# Mutations in a nanobody designed against an abasic site processing protein

The target is an abasic site processing protein from Gemmata, possibly a single domain of it.

Target sequence: MIPHWNTNPKHTGFVNARAETAPEKPAFRDPFRYRRCLVPATGFFEWRTAGKKKHPYFFRRKGGGGLTYAGIWDRWDGPAGPVETVAVLTVPANQLVKPLHERMAAILPEEHFAAWLDPKETRSANLLPLLAPYPAEQMEVWPVIPTAGTRGLVHDAIVPT

Starting nanobody, numbered sequentially along the chain: QVQLQESGGGLVQAGGSLRLSCAASAALSRFVIYGWYRQAPGKERAAAAAANLNGRTNAADSVKGRFTISRDNAKNTVYLQMNSLKPEDTAVYYCAATDRSNYDLEYWGQGTQVTVSS

The predicted pose of the binder on its target:
């Protein structure tokens, strides 16, 4: 199942939680300890948060194949019934993202999936090292700009060669 | 301030080939994205072909298979090989690049005219 947030304009479409503080914040402490998850995506969009020009950039895994974010989840009973929520953990941006934003999603390499999802691990000291910023050299970026045609802006700029 | 200088435009018969060059005053490793844009009369400027920092390339559907972007890092030069040219490829072609350290810094050449006669 492909999540809809892989097409979101600015962010992943989730609440963000800083990895450095999530283990201590009341809203995120228990989800961080007990309710970790993987959040698949094809990539993410970023905009410059200040300044006048606002075309987005699309970031993806080099060569395709998708990205997997470190998430934590919770269930919230809202006025219209129960809602499951996901927060994506954030870390300092790598060198590719940093020109646009100081933070990025915590992207997990596959070798960290089992450790991140281990239900027997509840200590932040053992979990936080899994959340290092993803290496910039394993990512690529494409501007979202128009090409000649009737289809609009995004698909040609982000289609890999 | 980086400068980009296009050359190689001109008049060519339909079905012919042309190679555009873009000389940069800085190393191509300075750019996160670089490539070629074109603007036909009465149309908006649009991307034709681009390369990213990793050396991967992409092209608009209308020119895929006909246009190939390449580079010579030693000469700080980007190329656009245009084959099987059609009259609808007639446009001013611009070289452009985005600075890797500040994505608001975009460098543009002055443009070179390509005219494809039928």
């Amino acid at each position: 199942m492909i999540p809809h947030w892989n097409t979101n304009p600015k962010h992943t479409g989730f609440v963000n939680a800083r990895a450095e503080t999530a283990p201590e914040k009341p809203a995120f402490r228990d989800p961080f300890r007990y309710r970790r998850c993987l959040v698949p995506a094809t990539g993410f969009f970023e905009w410059r948060t200040a300044g006048k020009k606002k075309h987005p950039y699309f970031f993806r895994r080099k060569g395709g194949g998708g990205l997997t974010y470190a998430g934590i989840w919770d269930r919230w009973d809202g006025p219209a019934g129960p809602v499951e929520t996901v927060a994506v953990l954030t870390v300092p941006a790598n060198q590719l993202v940093k020109p646009l934003h100081e933070r990025m999603a915590a992207i997990l390499p596959e070798e960290h999936f089992a450790a991140w999802l281990d239900p027997k691990e509840t200590r932040s000291a053992n979990l936080l090292p899994l959340l290092a910023p993803y290496p910039a050299e394993q990512m690529e970026v494409w501007p979202v700009i128009p090409t000649a045609g009737t289809r609009g802006l995004v698909h040609d700029a982000i289609v890999p060669t | 301030q980086v400068q980009l200088q296009e050359s190689g435009g001109g008049l060519v018969q339909a079905g012919g080939s042309l190679r555009l060059s873009c000389a940069a005053s800085a190393a191509l490793s300075r750019f996160v994205i670089y490539g070629w844009y074109r603007q036909a009369p009465g149309k908006e400027r649009a991307a034709a072909a681009a390369a990213n920092l990793n050396g991967r390339t992409n092209a608009a559907d209308s020119v895929k298979g006909r246009f190939t972007i390449s580079r010579d890092n030693a000469k700080n030069t980007v190329y656009l090989q245009m084959n099987s040219l059609k009259p609808e490829d007639t446009a001013v072609y611009y070289c452009a690049a985005t600075d890797r350290s500040n994505y608001d810094l975009e460098y543009w050449g002055q443009g070179t005219q390509v005219t494809v006669s039928s």

All structures and outcomes described here come from model predictions rather than experiments.

## Trial 1: N102S

The first mutation shortens N102, a residue in the binder's CDR3 that hydrogen bonds to target R48. It is predicted to be strongly deleterious, so the starting design remains the parent sequence, the best design so far and the basis for the next trial. The variant has no reliable binding pose, perhaps because serine is too short to reach the arginine.

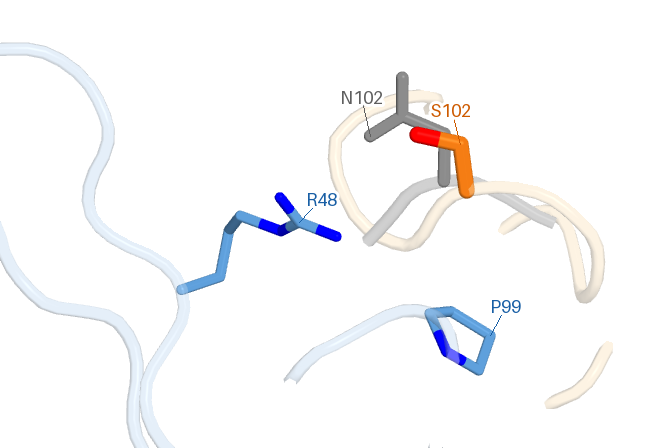
N102S near target R48 and P99, with the old side chain gray, the new one orange and target residues blue. Only one of the repeated predictions is pictured each time, with dashes for its possible hydrogen bonds; the description keeps to bonds found in a majority of the models.

## Trial 2: D104G

Also in CDR3, D104 lies against target R48 and forms a salt bridge with it. Replacing it with glycine brings a large predicted loss, and the parent sequence stays. The binder cannot be placed with confidence. Glycine removes the charge and may also loosen the loop, and this trial cannot separate those effects.

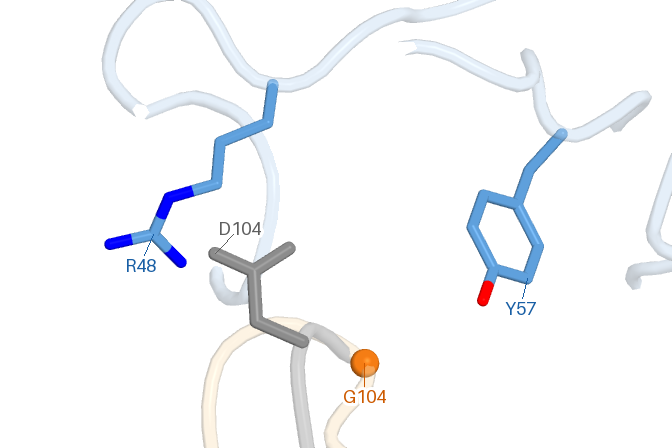
D104G overlaid on the parent's pose, with target R48 and Y57.

## Trial 3: R56V

Valine replaces R56, a CDR2 residue that rests against target E140 in a salt bridge. The variant is expected to be a stronger binder and becomes the parent sequence.

V56 contacts target W142 and P143, and the pose shifts. Binder V32 and I33 now touch target V141, while binder N52 hydrogen bonds to its backbone. Binder I33 and N52 both leave target W142, and binder Y37 leaves target I145. A compact hydrophobic side chain probably lets the binder settle closer to the target's V141–P143 stretch, outweighing the lost ion pair.

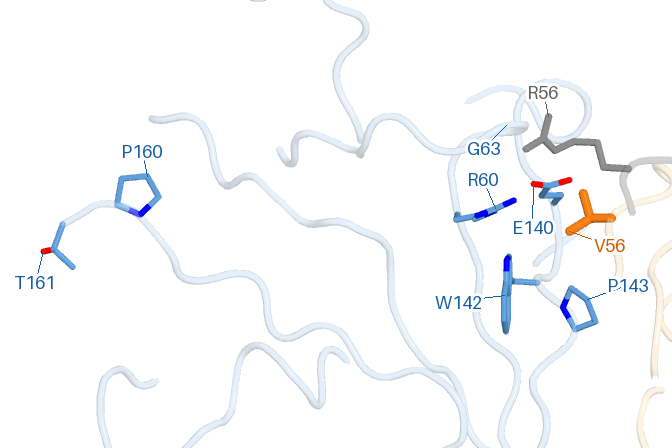
R56V among target residues including E140, W142 and P143.

## Trial 4: Y103E

Y103 in CDR3 nestles against target Y57, P99 and L100. It hydrogen bonds to the backbone of target L96, and its own backbone bonds to target R48. Glutamate here is predicted to be highly deleterious and is not kept. No dependable pose emerges, plausibly because a charged group is a poor substitute for an aromatic ring in these mostly nonpolar surroundings.

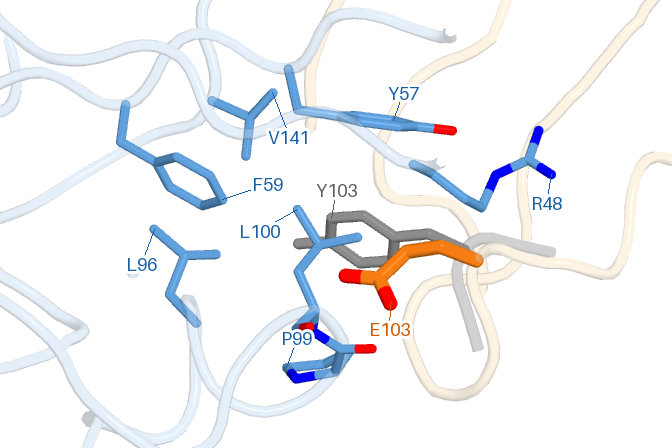
Y103E overlaid on the parent's pose, with target R48, Y57, L96, P99 and L100.

## Trial 5: Y103I

Isoleucine replaces the same tyrosine, which spans target Y57, P99 and L100 and bonds to L96. The result is a large predicted loss, leaving the parent sequence unchanged. The pose is again uncertain. Hydrophobicity alone seems insufficient, since isoleucine has neither the flat ring nor a hydroxyl to offer the target backbone.

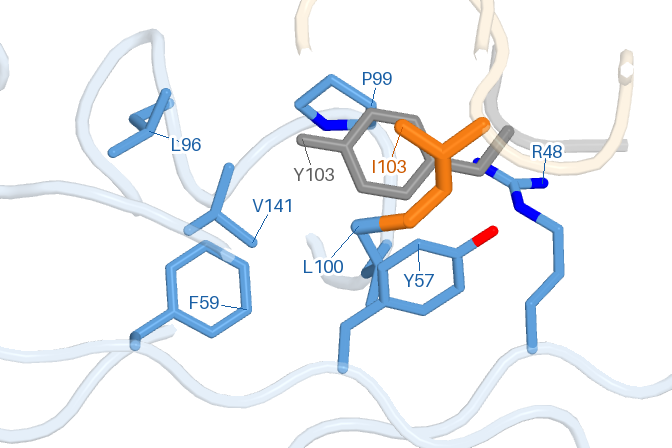
Y103I with target Y57, L96, P99, L100 and their neighbors.

## Trial 6: T98E

T98, in CDR3, touches target Y57. Changing it to glutamate is predicted to be beneficial, and the mutation joins R56V in the parent sequence.

E98 keeps the contact with target Y57, adds a hydrogen bond to it and forms a salt bridge with target R48. The gain probably comes from a longer side chain whose carboxylate can engage both partners without giving up the original contact.

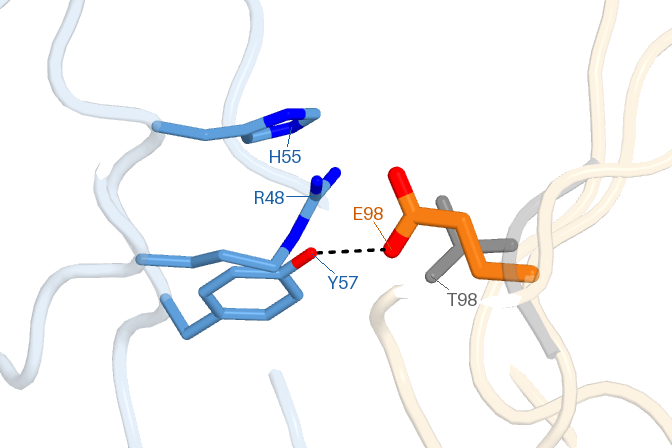
T98E with target R48, H55 and Y57.

## Trial 7: I33F

Phenylalanine replaces I33, a CDR1 residue lying against target V141 and P143. This variant is expected to be a much weaker binder and is set aside. Its placement on the target is unreliable, which suggests that a rigid ring does not fit the space isoleucine occupies.

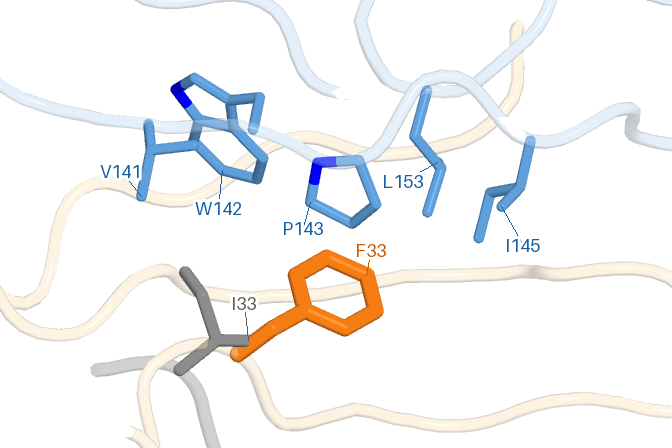
I33F beside target V141, W142 and P143.

## Trial 8: V32W

Next door in CDR1, V32 touches target V141. Tryptophan in its place gives a large predicted loss, so valine stays. The model finds no convincing pose, and the likeliest inference is that the bulky indole crowds a closely fitted part of the interface.

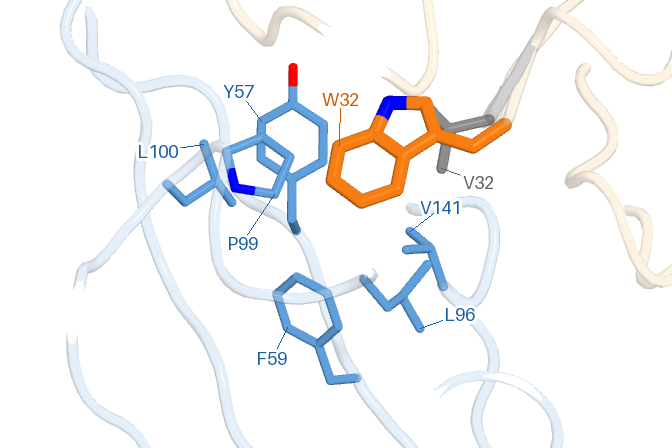
V32W overlaid on the parent's pose, with target residues including Y57, F59 and V141.

## Trial 9: Y103I

This mutation returns in a parent sequence that now carries E98, with Y103 still contacting target R48, Y57, L96, P99 and L100. Once more it is predicted to be strongly deleterious and is dropped. The binding mode is poorly defined, so the added glutamate apparently cannot compensate for the missing tyrosine.

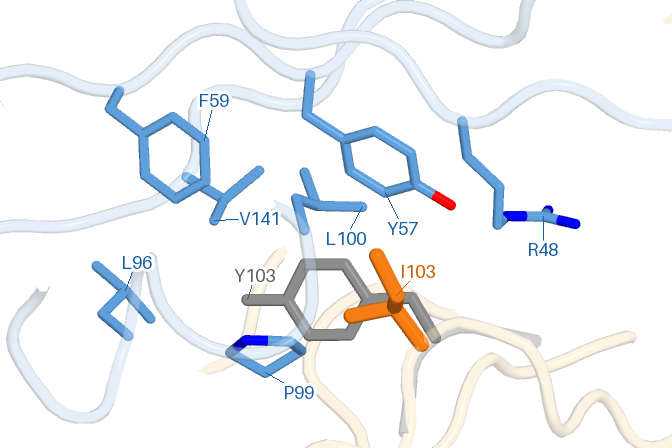
Y103I overlaid on the parent's pose, with target R48, Y57, L96, P99 and L100.

## Trial 10: D104A

Alanine replaces D104, which retains its salt bridge with target R48. A large predicted loss follows, and the parent sequence is unchanged. As with glycine, no trustworthy pose results. Both substitutions remove the side chain's polar group along with its charge, and either might matter.

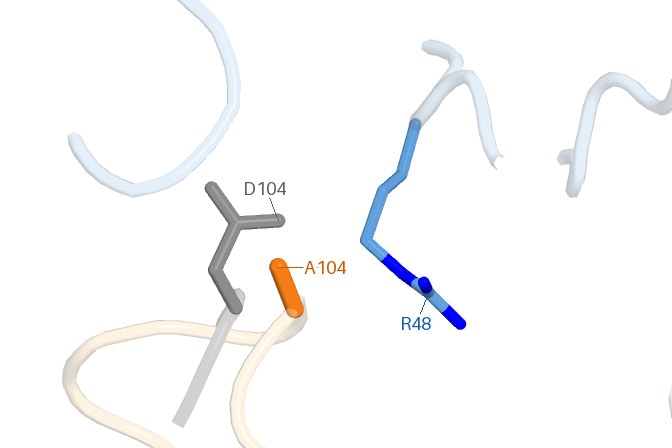
D104A beside target R48.

## Trial 11: D104S

This time serine replaces the aspartate paired with target R48. The outcome is a predicted gain, and D104S is carried forward alongside R56V and T98E.

S104 only grazes R48, so the contacts do not explain the improvement. The salt bridge at this position appears dispensable, at least with binder E98 also pairing with R48. Aspartate and serine share a short polar side chain that glycine and alanine lack, which may help hold the loop's shape or suit a position near solvent.

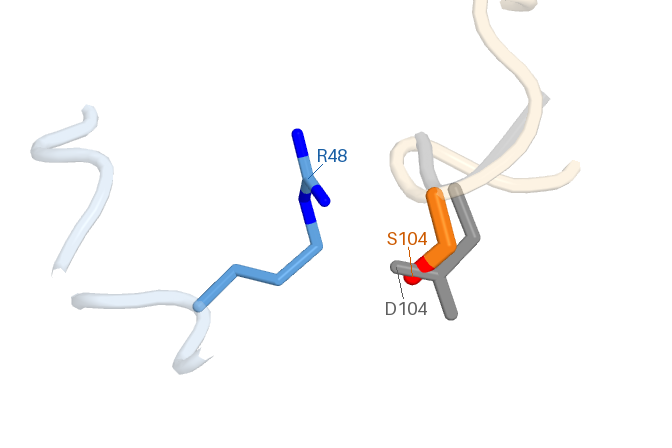
D104S beside target R48.

## Trial 12: Y103W

Tryptophan replaces Y103, with its ring against target Y57, P99 and L100 and its hydrogen bond to the L96 backbone. The variant is expected to bind much more weakly, and tyrosine stays.

W103 keeps those ring contacts and the backbone bond to target R48, and it also reaches target F59 and V141. However, the bond to L96 disappears, as does the one between binder N52 and target E140. Together with the glutamate and isoleucine results, this suggests that tyrosine's size and hydroxyl matter more than extra hydrophobic contact.

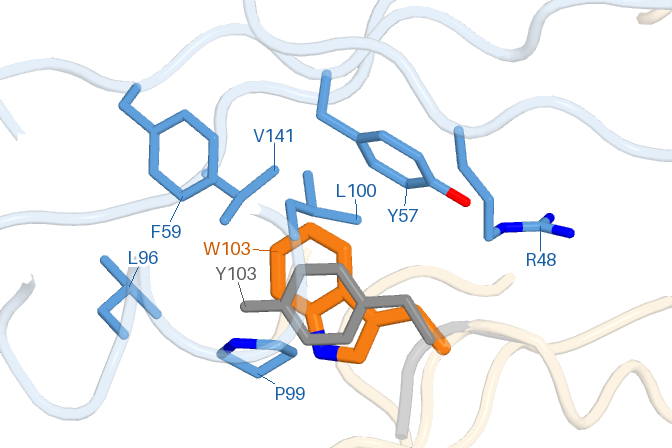
Y103W with target Y57, F59, L96, P99, L100 and V141.

## Trial 13: I33L

Leucine replaces its isomer at I33, against target V141 and P143. Even this conservative mutation is predicted to be severely deleterious, and it is not retained. The variant lacks a credible pose. Since leucine and phenylalanine both fare badly, the position probably depends on isoleucine's β-branched shape as well as its size.

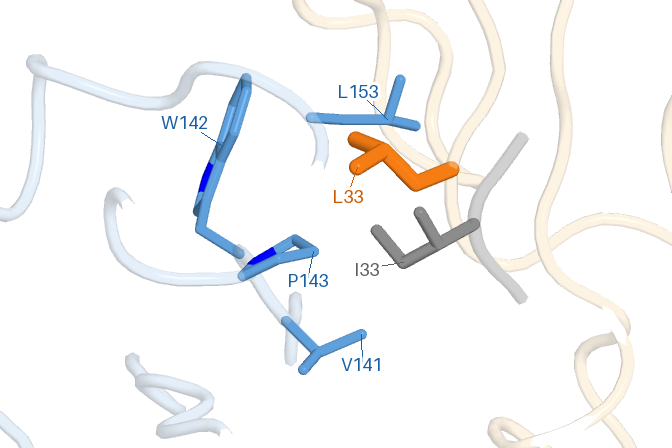
I33L beside target V141, W142 and P143.

## Trial 14: N58V

N58 in CDR2 lies along target W142, P143 and I145 and hydrogen bonds to the P143 backbone. With valine there, the design shows a large predicted loss and does not replace the parent sequence.

V58 still touches P143 and I145 but loses W142 and the hydrogen bond. Binder I33 moves from target V141 to Y57, and binder A50 gains contact with P143 while binder V56 loses it. The bond from binder N52 to target E140 also breaks. These changes suggest that the asparagine's amide keeps CDR2 aligned on the target.

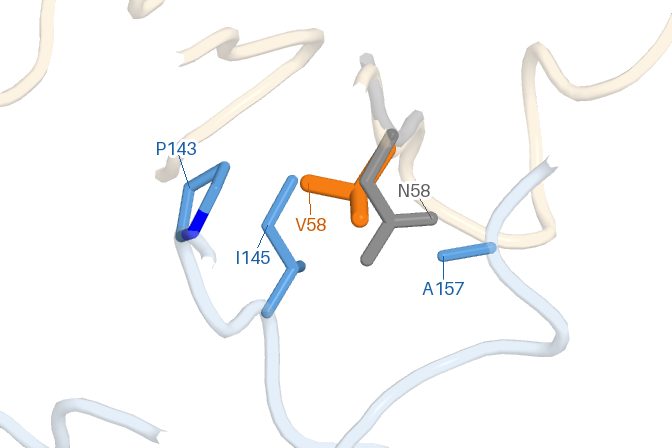
N58V with target P143, I145 and A157, the parent overlaid on the variant's pose.

## Trial 15: N58G

Glycine removes the N58 side chain from its place along target W142, P143 and I145. The expected result is a far weaker binder, so asparagine stays. The pose can no longer be assigned reliably, consistent with losing both the backbone-directed hydrogen bond and the packing that valine partly preserves.

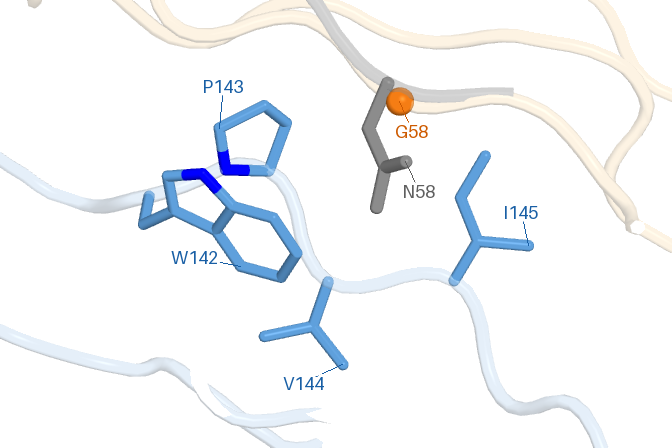
N58G overlaid on the parent's pose, with target W142, P143, V144 and I145.

## Trial 16: V56R

This mutation restores arginine at V56, which in the current parent sequence touches target P143. The reversion is predicted to be deleterious, and valine is retained.

R56 recovers the salt bridge with target E140 and contacts W142, but it does not touch P143. In agreement with trial 3, close nonpolar packing seems worth more here than an ion pair made by a long, flexible side chain.

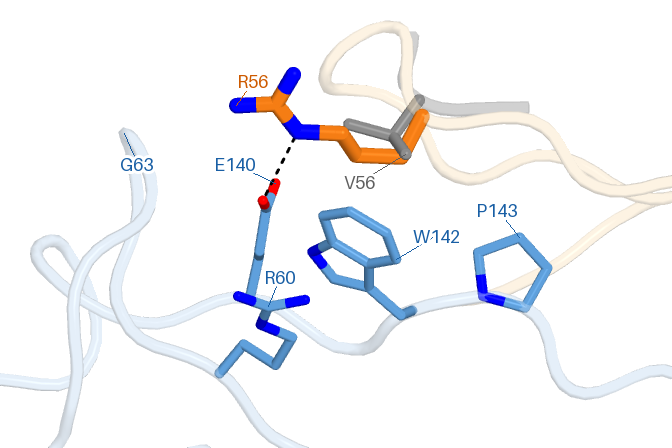
V56R among target residues including E140, W142 and P143.

## Trial 17: A50W

A50, in CDR2, makes only faint contact with target P143 and I145. Tryptophan produces a large predicted loss and is not adopted. No well-supported pose remains, probably because the gap beside alanine is much too small for an indole ring.

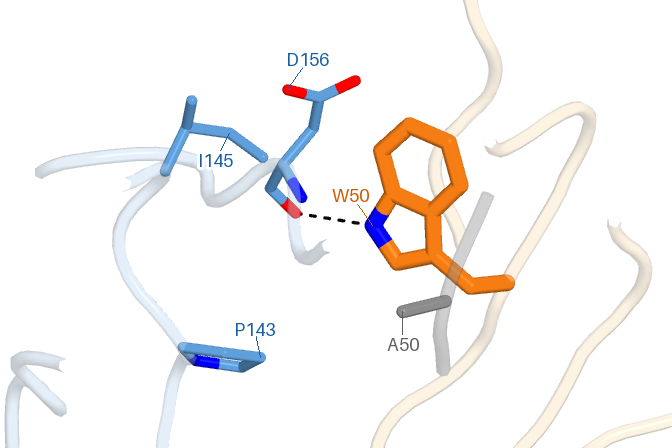
A50W with target P143, I145 and D156.

## The design combining R56V, T98E and D104S

The best design overall is the one from trial 11. It is expected to be a much stronger binder than the starting nanobody, and its interface is predicted with confidence.

Final sequence: QVQLQESGGGLVQAGGSLRLSCAASAALSRFVIYGWYRQAPGKERAAAAAANLNGVTNAADSVKGRFTISRDNAKNTVYLQMNSLKPEDTAVYYCAAEDRSNYSLEYWGQGTQVTVSS

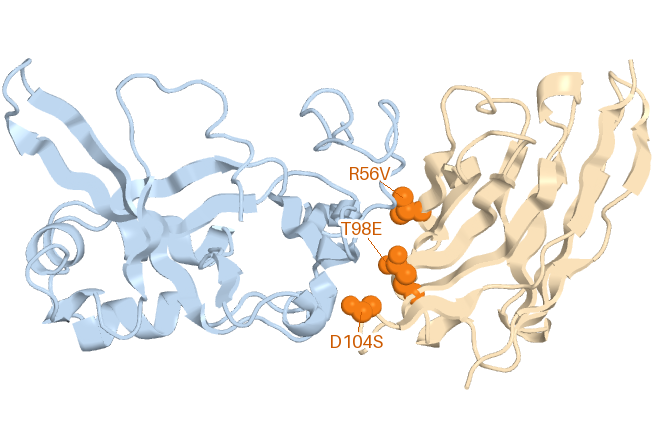
The final complex, with the target pale blue, the binder pale orange and the mutated side chains as orange spheres.

## What this target wants from a binder

The predictions favor a binder that engages two patches. On the first, CDR3 places Y103 against target Y57, P99 and L100, with a hydrogen bond to the L96 backbone, and no tested substitute matches tyrosine. Target R48 favors acidic partners, supplied in the final model by binder E98 and E106, with E98 also bonding to target Y57. Position 104 does best with serine, and N102 is worth keeping, although it is tested only in the starting design.

On the second patch, target E140 through I145, the predictions favor compact side chains and well-placed amides. Binder V32, I33 and V56 cover target V141 and P143, and framework A47 touches target I145. Binder N52 and N54 hydrogen bond to target E140, while N52 and N58 bond to the backbones of target V141 and P143, respectively.

The predictions argue against aromatic bulk at binder positions 32, 33 and 50, leucine at 33, arginine at 56, loss of the amide at 58, and glycine or alanine at 104. Added contacts or salt bridges do not guarantee a predicted gain, and are most promising when they leave the existing packing and hydrogen bonds intact.